# An antibody Fv against an HTH iclR-type domain-containing protein

The target was an HTH iclR-type domain-containing protein from Myxococcaceae.

Target sequence: MLELVEQYRPLIIEALTKATPQGLTVKELCAALGAGEQVLRRCLAALVLAGIIREAARYTPGARGAVPRAYSLTDANREGEP

Starting Fv, numbered sequentially along each chain: VH: QVQLQESGPGLVKPSETLSLTCTVSGFSVSDYPLHWVRQAPGKGLEWLGVIPITGRTVYNTPFTSRLTISVDTSKNQFSLKLSSVTAADTAVYYCARTGYSYFDHWGQGTLVTVSS VL: EIVLTQSPDFQSVTPKEKVTITCRASQSVEDDLHWYQQKPDQSPKLLIKHADELESGIPSRFSGSGSGTDFTLTINSLEAEDAATYYCQQSYSPEYTFGQGTKLEIK

Here is the predicted structure of the unmutated complex.
């Protein structure tokens, strides 16, 4: 698992850099990278634990229902700002 | 309708650069990960690499020094360049896309022969 | 590198019989394992995604099973048109790999 996290790390970081500040959901990352959801969730969890990325709600104006959870870079993520 | 079509020279001399283009229709090259896969005559499929939507390529490790995959969004094309070719690079070359992690559409393939 | 080893390499099979092809991964790939059919002079065609999900338009005689390291493609009642080479492919690693292929011929 650690070796796999290091393989995905630069791919995830680049994808999230380009999606700053909104971030990407797990499904958006899977589609962008050609990756399986289970393995990507494990890699994202490791990067959150390491403090490199964070998981947060992504607000979409006008959307109803549950706000989707997205991942973003810790230095690029501004939680709660309109 | 989703389509991918490979094009390029069918014959390349040893030590030169193999260059192929994949032209796509029915989708944008910016919306899907795009791959090259090859198959030597009578042999199995060999994954060469991918350019993900974000543009950071991943190559099959033996090819990292020789292979370049790039995209031209304005022409809705992506390309392969493989330098310093030998007879071992003779193969049918396929372009393909993934939605998530599996190949849902393939080109027809183009044979490239490396011969003096 | 994740190596996928298929078995058998080649099988001569009788129509209407059940055929089983295996794919073994050198490490767990969870369910990120997909199956393709390739007929002579054609591009590969997706059959099964995520180990056991039948692709739309593929006959129900095809099925897949397994997780982790051991996977199986089954053809329940072989038809003549199923003569082809079959490949497994993993997407668990950013570097995809294919199995070496299993060629099925009709007796």
């Amino acid at each position: 698992m650690l070796e796999l996290v290091e393989q995905y790390r630069p791919l995830i970081i680049e994808a999230l850099t380009k999606a700053t500040p909104q971030g990407l959901t797990v499904k958006e990352l899977c589609a962008a990278l050609g990756a399986g959801e289970q393995v990507l969730r494990r890699c994202l969890a490791a990067l959150v634990l390491a403090g490199i990325i964070r998981e947060a709600a992504r607000y979409t104006p006008g959307a109803r229902g549950a706000v989707p959870r997205a991942y973003s870079l810790t230095d690029a993520n501004r939680e709660g700002e309109p | 309708q989703v389509q991918l079509q490979e094009s390029g020279p069918g014959l390349v001399k040893p030590s030169e650069t193999l260059s192929l283009t994949c032209t796509v229709s029915g989708f944008s090259v910016s919306d899907y990960p795009l791959h090259w896969v090859r198959q030597a005559p009578g042999k199995g499929l060999e994954w060469l690499g991918v350019i993900p939507i974000t543009g950071r390529t991943v190559y099959n490790t033996p090819f990292t020094s020789r292979l370049t995959i790039s995209v031209d969004t304005s022409k809705n094309q992506f390309s392969l360049k493989l330098s310093s070719v030998t007879a071992a690079d003779t193969a049918v070359y396929y372009c393909a896309r993934t939605g998530y992690s599996y190949f849902d559409h393939w080109g027809q393939g183009t044979l490239v022969t490396v011969s003096s | 590198e994740i190596v996928l080893t298929q078995s058998p390499d080649f099988q001569s099979v009788t129509p209407k019989e059940k055929v089983t092809i295996t794919c073994r991964a050198s490490q767990s790939v969870e369910d990120d394992l997909h199956w393709y059919q390739q007929k002579p002079d054609q591009s590969p065609k997706l059959l099964i995604k995520h180990a056991d999900e039948l692709e739309s338009g593929i006959p129900s005689r095809f099925s897949g099973s397994g997780s982790g390291t051991d996977f199986t493609l089954t053809i329940n009642s072989l038809e003549a048109e199923d003569a082809a080479t079959y490949y497994c492919q993993q997407s668990y690693s950013p570097e995809y790999t294919f199995g070496q292929g299993t060629k099925l011929e009709i007796k």

All structures and binding outcomes described here were computed rather than measured.

## The light-chain loops and CDR-H2

The first step made two substitutions, L:E30→D and L:Y96→K (H: and L: mark the binder's heavy and light chains; target residues have no prefix). In CDR-L1, L:E30 had formed a salt bridge with R42, while in CDR-L3, L:Y96 had hydrogen-bonded to the backbone of G34 in a target loop. Computationally, the binder carrying both compared favorably with the starting design, and it became the current lead.

Both interactions survived, and the shorter L:D30 also packed against Q38. Elsewhere, the contact between H:R56 and E14 became a salt bridge, and L:S93 lost its hydrogen bond to Q7. A closer fit beside Q38 may have helped, although neither substitution was tested alone.

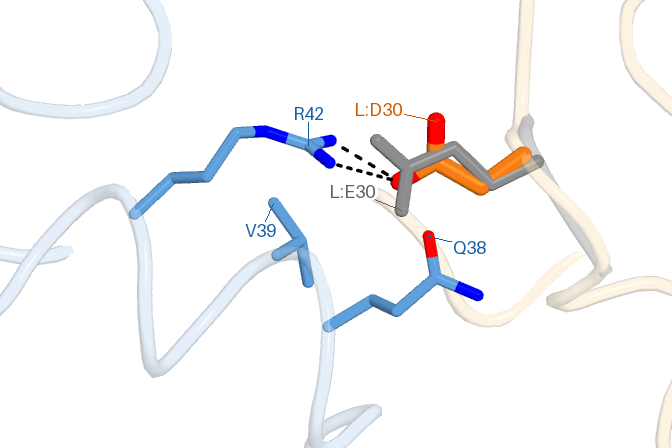
L:E30→D beside Q38, V39 and R42, with the old side chain gray, the new one orange and the target's residues blue. Dashes in these pictures mark polar contacts in a single prediction; the discussion ignores those that don't recur across predictions.

Step 2 combined H:I53→L and H:R56→E in CDR-H2. H:I53 had rested against A32, their backbones hydrogen-bonded, and H:R56 had lain along P10 and L11 while pairing with E14. Given these substitutions, the model expected greatly diminished binding, so the lead was kept. H:L53 preserved the contacts with A32, but H:E56 brought a negative charge close to E14. H:T54 lost contacts with E14 and K18, as did H:Y100 with A31. Repulsion between the two glutamates was a plausible contributor.

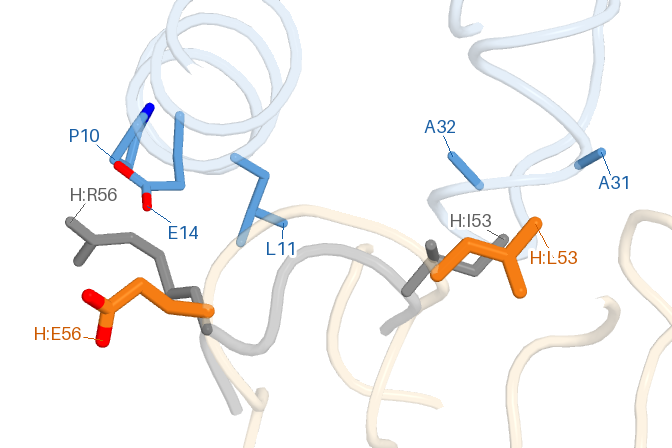
H:R56→E and H:I53→L, with target residues P10, L11, E14, A31 and A32.

Step 3 introduced H:P33→N, H:I53→V, H:R56→A and L:S93→N. Besides the partners of A32 and E14, this replaced two residues that only grazed the target, H:P33 along A31 to G34 and L:S93 near L4, Q7 and Y8. Modeling suggested that the binder lost much of its affinity, and the variant was dropped. It could not be placed reliably on the target, so no particular contact explained the loss.

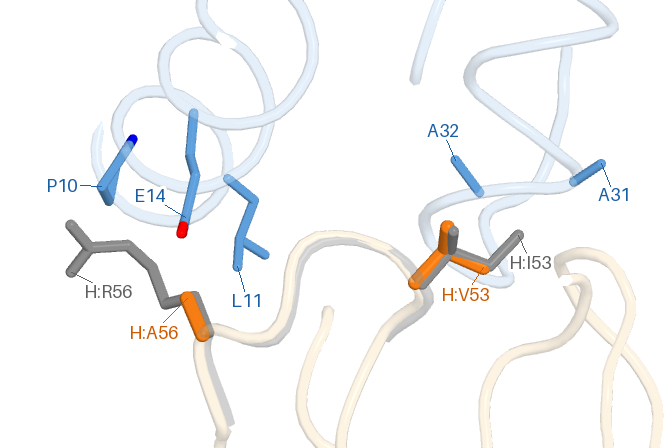
H:R56→A and H:I53→V laid onto the earlier design's pose, near P10, L11, E14, A31 and A32.

Step 4 made the single substitution L:D31→N, at a CDR-L1 residue with no persistent target contact. The takeaway was that predicted binding held steady, and the lead retained its aspartate. L:N31 merely brushed Q38, suggesting that the charge at this peripheral position mattered little.

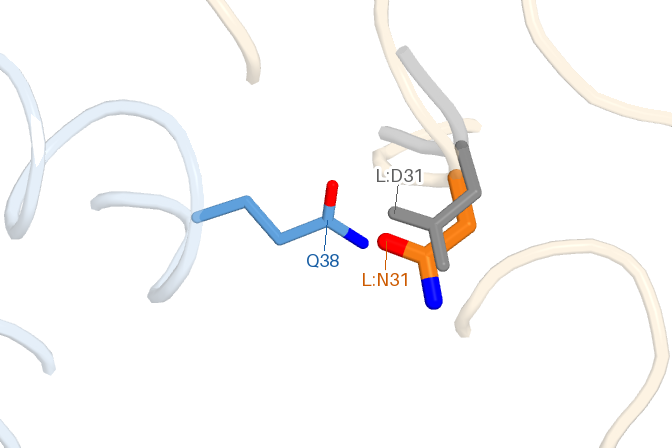
L:D31→N beside the target's Q38.

## Around the target's C30 to A35

Step 5 paired H:P52→F with L:K96→W. The proline had packed against L33, and the lysine had hydrogen-bonded to the G34 backbone. As a variant of the current lead, this was predicted to be a far weaker binder and was set aside. H:F52 reached both L11 and L33, while L:W96 lay against G34 without the hydrogen bond. CDR-H2 gained contacts with E14 but lost its backbone hydrogen bonds to A32 and K18, and H:V58 no longer packed against L11. Two large rings may have been more than this surface could accommodate.

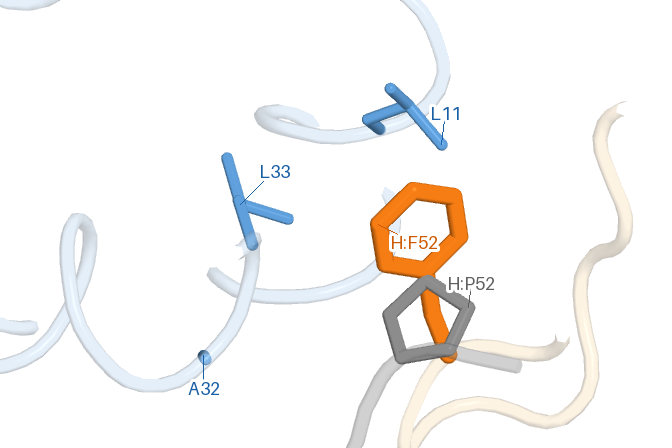
H:P52→F with target residues L11, A32 and L33.

Step 6 brought together H:I53→P, H:G99→D, L:S93→G and L:K96→P. H:I53 and L:K96 had bonded to the target backbone at A32 and G34, whereas H:G99 only skimmed A31 and L:S93 the helix around Q7. Computationally, this binder compared very unfavorably with the current lead and was discarded. No dependable binding geometry emerged. Proline restricts the backbone and cannot donate a hydrogen bond, so two new prolines may have disturbed the loops.

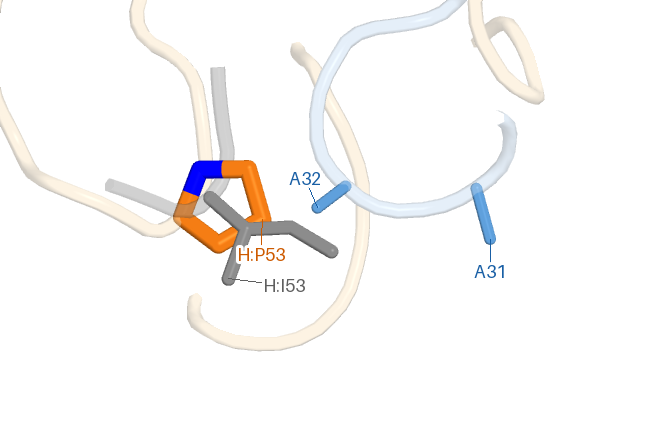
H:I53→P laid onto the earlier design's pose, beside A31 and A32.

Step 7 tried H:I53→L, opposite A32, with H:Y100→L in CDR-H3, where the tyrosine had covered C30 and A31. Given this pair, the model expected diminished binding, and the lead stood. H:L53 again kept the contacts with A32, but H:L100 made no lasting contact with the target. The uncompensated loss of packing may have contributed, though a cost from H:L53 could not be excluded.

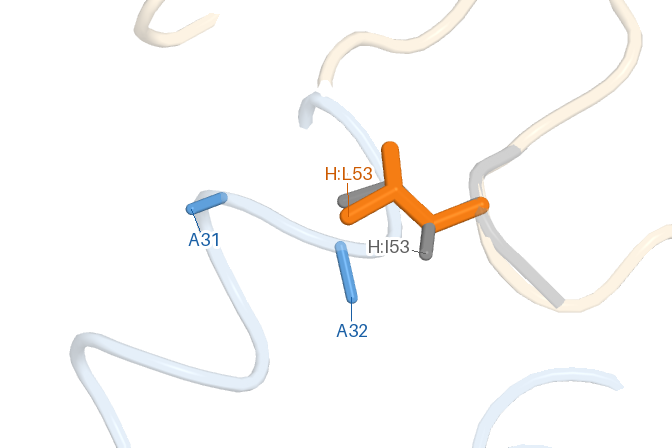
H:I53→L with target residues A31 and A32.

Step 8 combined H:Y100→F, H:S101→R, L:Y92→L and L:S93→T. The heavy-chain pair had touched C30, A31 and A35. L:Y92 had packed against L4 and V39 and bonded through its backbone to Y8, next to the loosely engaged L:S93. Modeling suggested a large loss of affinity, and the set was not adopted. Without a trustworthy pose the cause remained uncertain, although a long, positive arginine beside A35 was the most drastic chemical change.

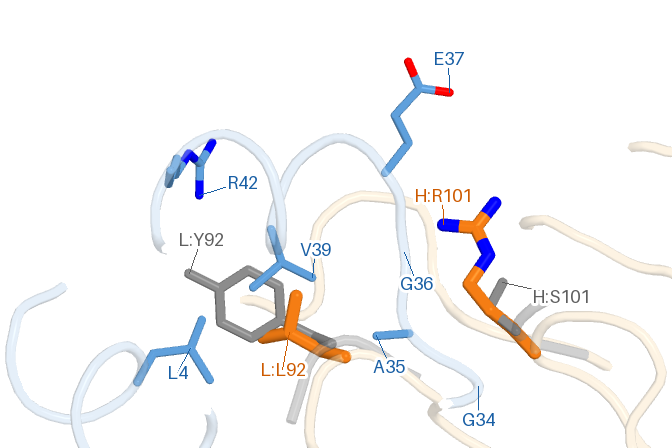
L:Y92→L and H:S101→R, with target residues L4, G34 to E37, V39 and R42.

Step 9 made H:P52→E and H:Y100→N, replacing the proline against L33 and the ring over C30 and A31. The takeaway here was essentially unchanged predicted binding, so the lead stayed as it was. H:E52 still packed against L33, while H:N100 scarcely reached A31. The backbone hydrogen bonds from H:I53 to A32 and H:T54 to K18 disappeared, but H:T54 now packed against K18 and H:R56 against E14. That packing may have offset the losses; apparently neither the ring nor those bonds were indispensable.

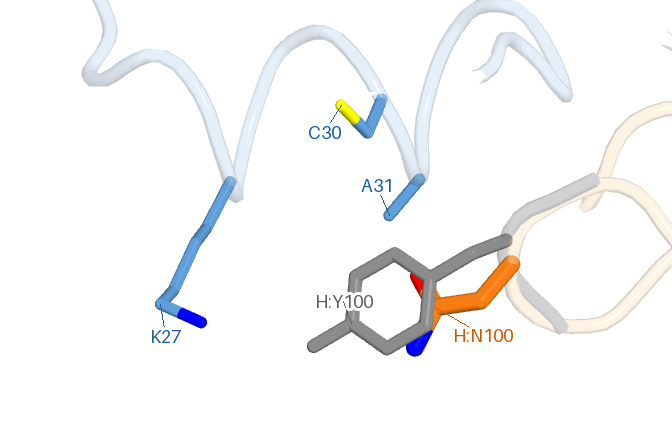
H:Y100→N with target residues K27, C30 and A31.

## Along the target's L4 to K18

Step 10 introduced H:R56→Y, H:S101→K, L:D31→S and L:P94→I. H:R56 had engaged P10, L11 and E14, and L:P94 had nestled against Q7, Y8 and L11. H:S101 had touched A35, while L:D31 had no regular partner. Relative to the current lead, the variant was predicted to be a much weaker binder and was dropped. Its position on the target was unresolved. Losing the compact, rigid L:P94 or placing a positive charge beside A35 could each have contributed.

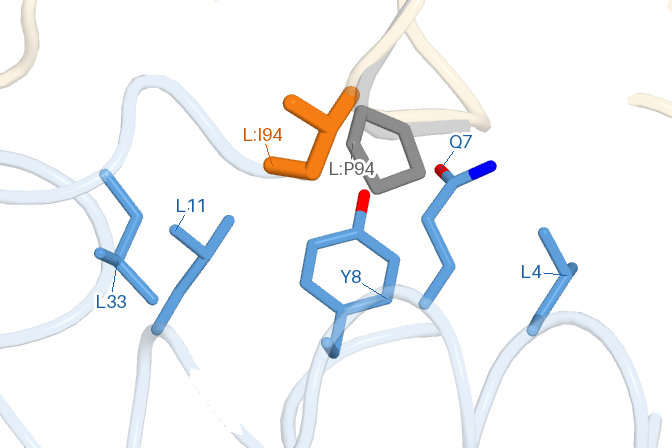
L:P94→I with target residues L4, Q7, Y8, L11 and L33.

Step 11 paired H:P52→K with H:R56→N, changing the residue against L33 and the one spanning P10, L11 and E14. Computationally, the resulting binder fared far worse than the current lead, which was retained. No reliable complex was obtained to show why. One possibility was that lysine's positive charge was poorly suited to a site by the nonpolar L33, with the target's K18 in the vicinity.

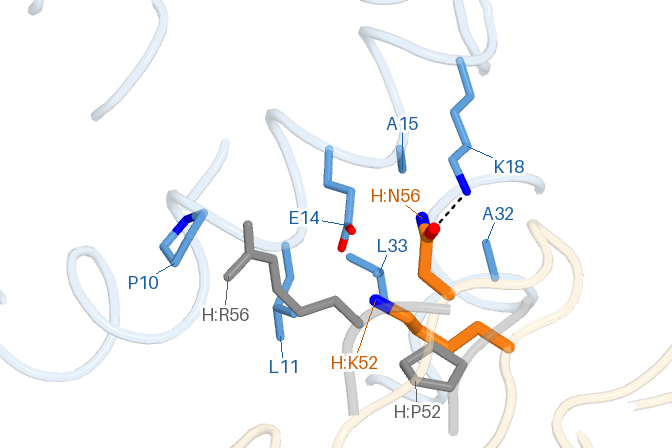
H:R56→N and H:P52→K, with target residues including L11, E14, K18 and L33.

Step 12 made H:T54→E and L:P94→A. The threonine had packed against E14 and A15, its backbone hydrogen-bonded to K18, and the proline had met Q7, Y8 and L11. Given these substitutions, the model expected sharply diminished binding, and neither was kept. The binding geometry was again uncertain. On chemical grounds, glutamate might have repelled E14, while alanine would have offered less surface and less rigidity than proline.

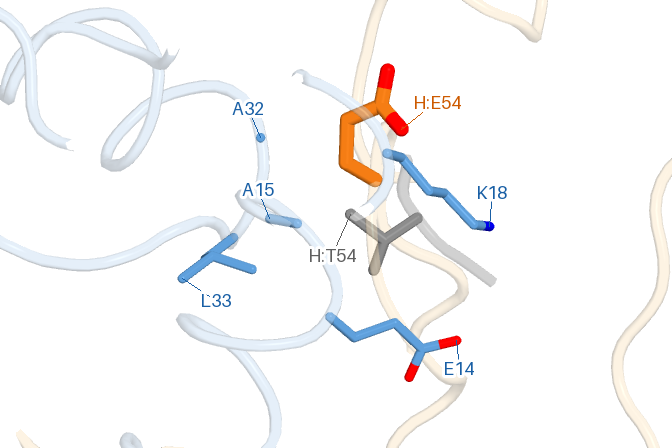
H:T54→E with target residues E14, A15, K18, A32 and L33.

Step 13 combined L:D31→Q and L:S93→Y. The aspartate had made no sustained contact, and the serine had only brushed L4, Q7 and Y8. Modeling suggested that the binder lost a great deal of affinity, leaving the lead in place. L:Q31 remained unengaged, while L:Y93 packed against L4 and Q7. H:R56 gained packing with E14, but H:P52 lost it with L33 and H:Y100 with A31. The larger side chain in CDR-L3 may have shifted the Fv at the heavy chain's expense.

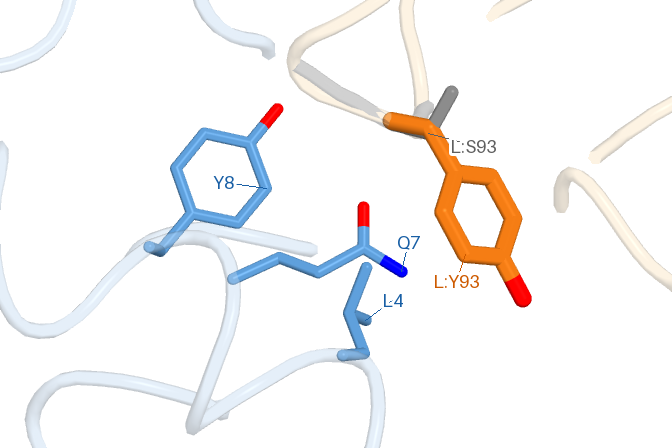
L:S93→Y with target residues L4, Q7 and Y8.

Step 14 tried H:Y100→V and L:S93→M, replacing the ring on C30 and A31 and the same lightly touching serine. The takeaway was that predicted binding deteriorated, and the pair was set aside. L:M93 lay against E3, L4 and Q7, but H:V100 only grazed A35. The contact between H:P52 and L33 and the salt bridge between H:R56 and E14 were also lost. As in the preceding step, added contact at this edge may have compromised the fit elsewhere, though the valine could also have been responsible.

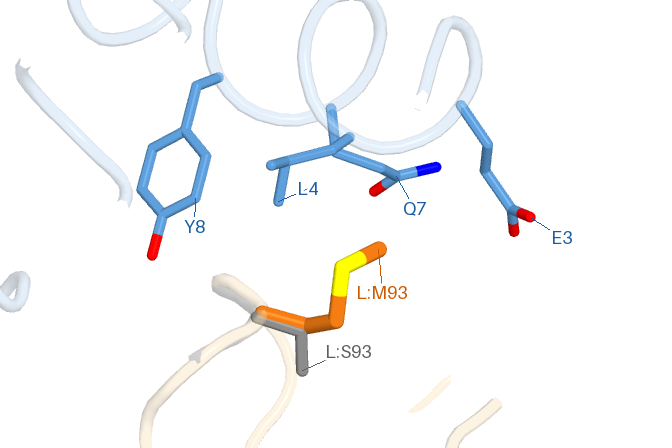
L:S93→M with target residues E3, L4, Q7 and Y8.

## CDR-H3 and the neighboring loops

Step 15 made the single substitution H:S101→D, where serine had rested against A35 in the target loop. As a variant of the current lead, this was predicted to be a stronger binder, and it became the new lead. H:D101 packed against both A35 and G36. The gain belonged to this substitution alone, and probably reflected a fuller fit of the short acidic side chain against these small loop residues.

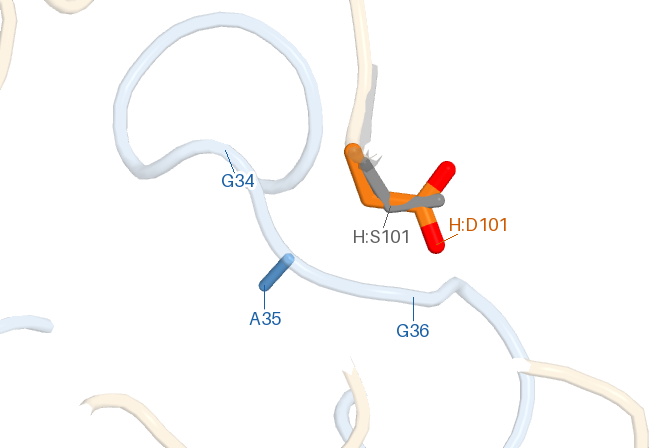
H:S101→D beside the target's G34, A35 and G36.

Step 16 combined H:P52→L, H:I53→T, H:Y100→F and L:Y92→L. In the current lead, the heavy-chain residues had contacted L33, A32 and C30, respectively. L:Y92 had packed against L4 and V39 and hydrogen-bonded to Y8 and R42. Computationally, this binder compared favorably with the current lead, and all four substitutions were carried forward.

H:L52 spanned L11 and L33, and H:F100 covered C30 and A31. H:T53 still touched A32 without the backbone hydrogen bond, and L:L92 kept the tyrosine's contacts except the bond to R42. H:T54 traded its hydrogen bond to K18 for packing, and H:R56 left P10. Better nonpolar packing may have outweighed the lost bonds, though no substitution could be credited individually. H:Y100→F and L:Y92→L had also appeared in step 8, which cast suspicion on their companions there.

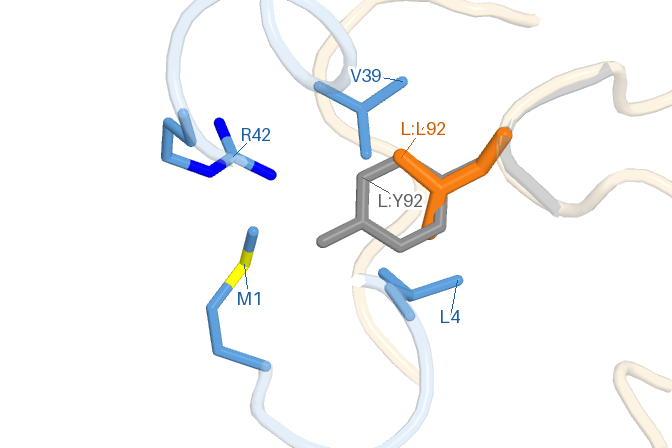
L:Y92→L with target residues M1, L4, V39 and R42.

Step 17 made H:R56→G, removing a side chain that had packed against L11 and E14 and formed a salt bridge with the latter. Given this substitution, the model expected essentially unaltered binding, and the lead kept its arginine. H:G56 hardly touched E14. The salt bridge therefore seemed to contribute little in this design, perhaps because pairing surface charges barely repays the cost of displacing their water.

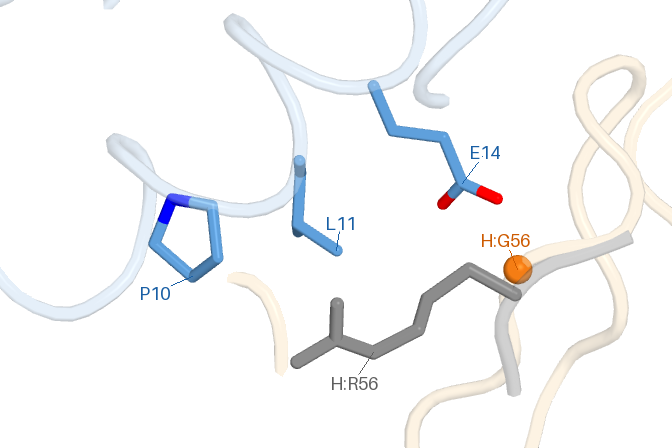
H:R56→G with target residues P10, L11 and E14.

## The interface as a whole

The best design overall was the lead from step 16, predicted to bind far better than the starting Fv, with a confidently modeled interface. It carried H:P52→L, H:I53→T, H:Y100→F, H:S101→D, L:E30→D, L:Y92→L and L:Y96→K.

Final Fv: VH: QVQLQESGPGLVKPSETLSLTCTVSGFSVSDYPLHWVRQAPGKGLEWLGVILTTGRTVYNTPFTSRLTISVDTSKNQFSLKLSSVTAADTAVYYCARTGFDYFDHWGQGTLVTVSS VL: EIVLTQSPDFQSVTPKEKVTITCRASQSVDDDLHWYQQKPDQSPKLLIKHADELESGIPSRFSGSGSGTDFTLTINSLEAEDAATYYCQQSLSPEKTFGQGTKLEIK

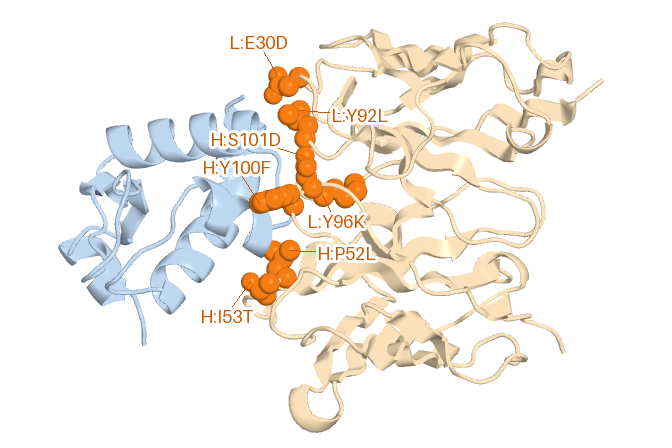
The final complex, with the target pale blue, the binder pale orange and the side chains that differ from the start as orange spheres.

The predictions favored mostly nonpolar side chains against the target's helices: H:L52 and H:V58 at L11, with H:L52 also reaching L33; H:F100 over C30 and A31, joined at A31 by H:P33; L:L92 against L4 and V39; and L:P94 against Q7, Y8 and L11. Small, neutral H:T53 and H:T54 covered A32, A15 and K18.

Among charged residues, they favored the short acid H:D101 beside A35 and G36, the only gain traced to one substitution, together with L:D30 paired with R42 and L:K96 as a hydrogen-bond donor to the G34 backbone. H:R56 and L:D31 each tolerated a neutral replacement.

The predicted losses all came from combined substitutions, so the cautions were less certain. They argued against acids facing E14, long positive side chains in place of H:P52 or H:S101, new prolines in the contact loops, large rings replacing H:P52 and L:K96 together, and the removal of L:P94. They also favored leaving L:S93 as a small serine, since larger residues there gained local contacts in designs that lost predicted affinity overall.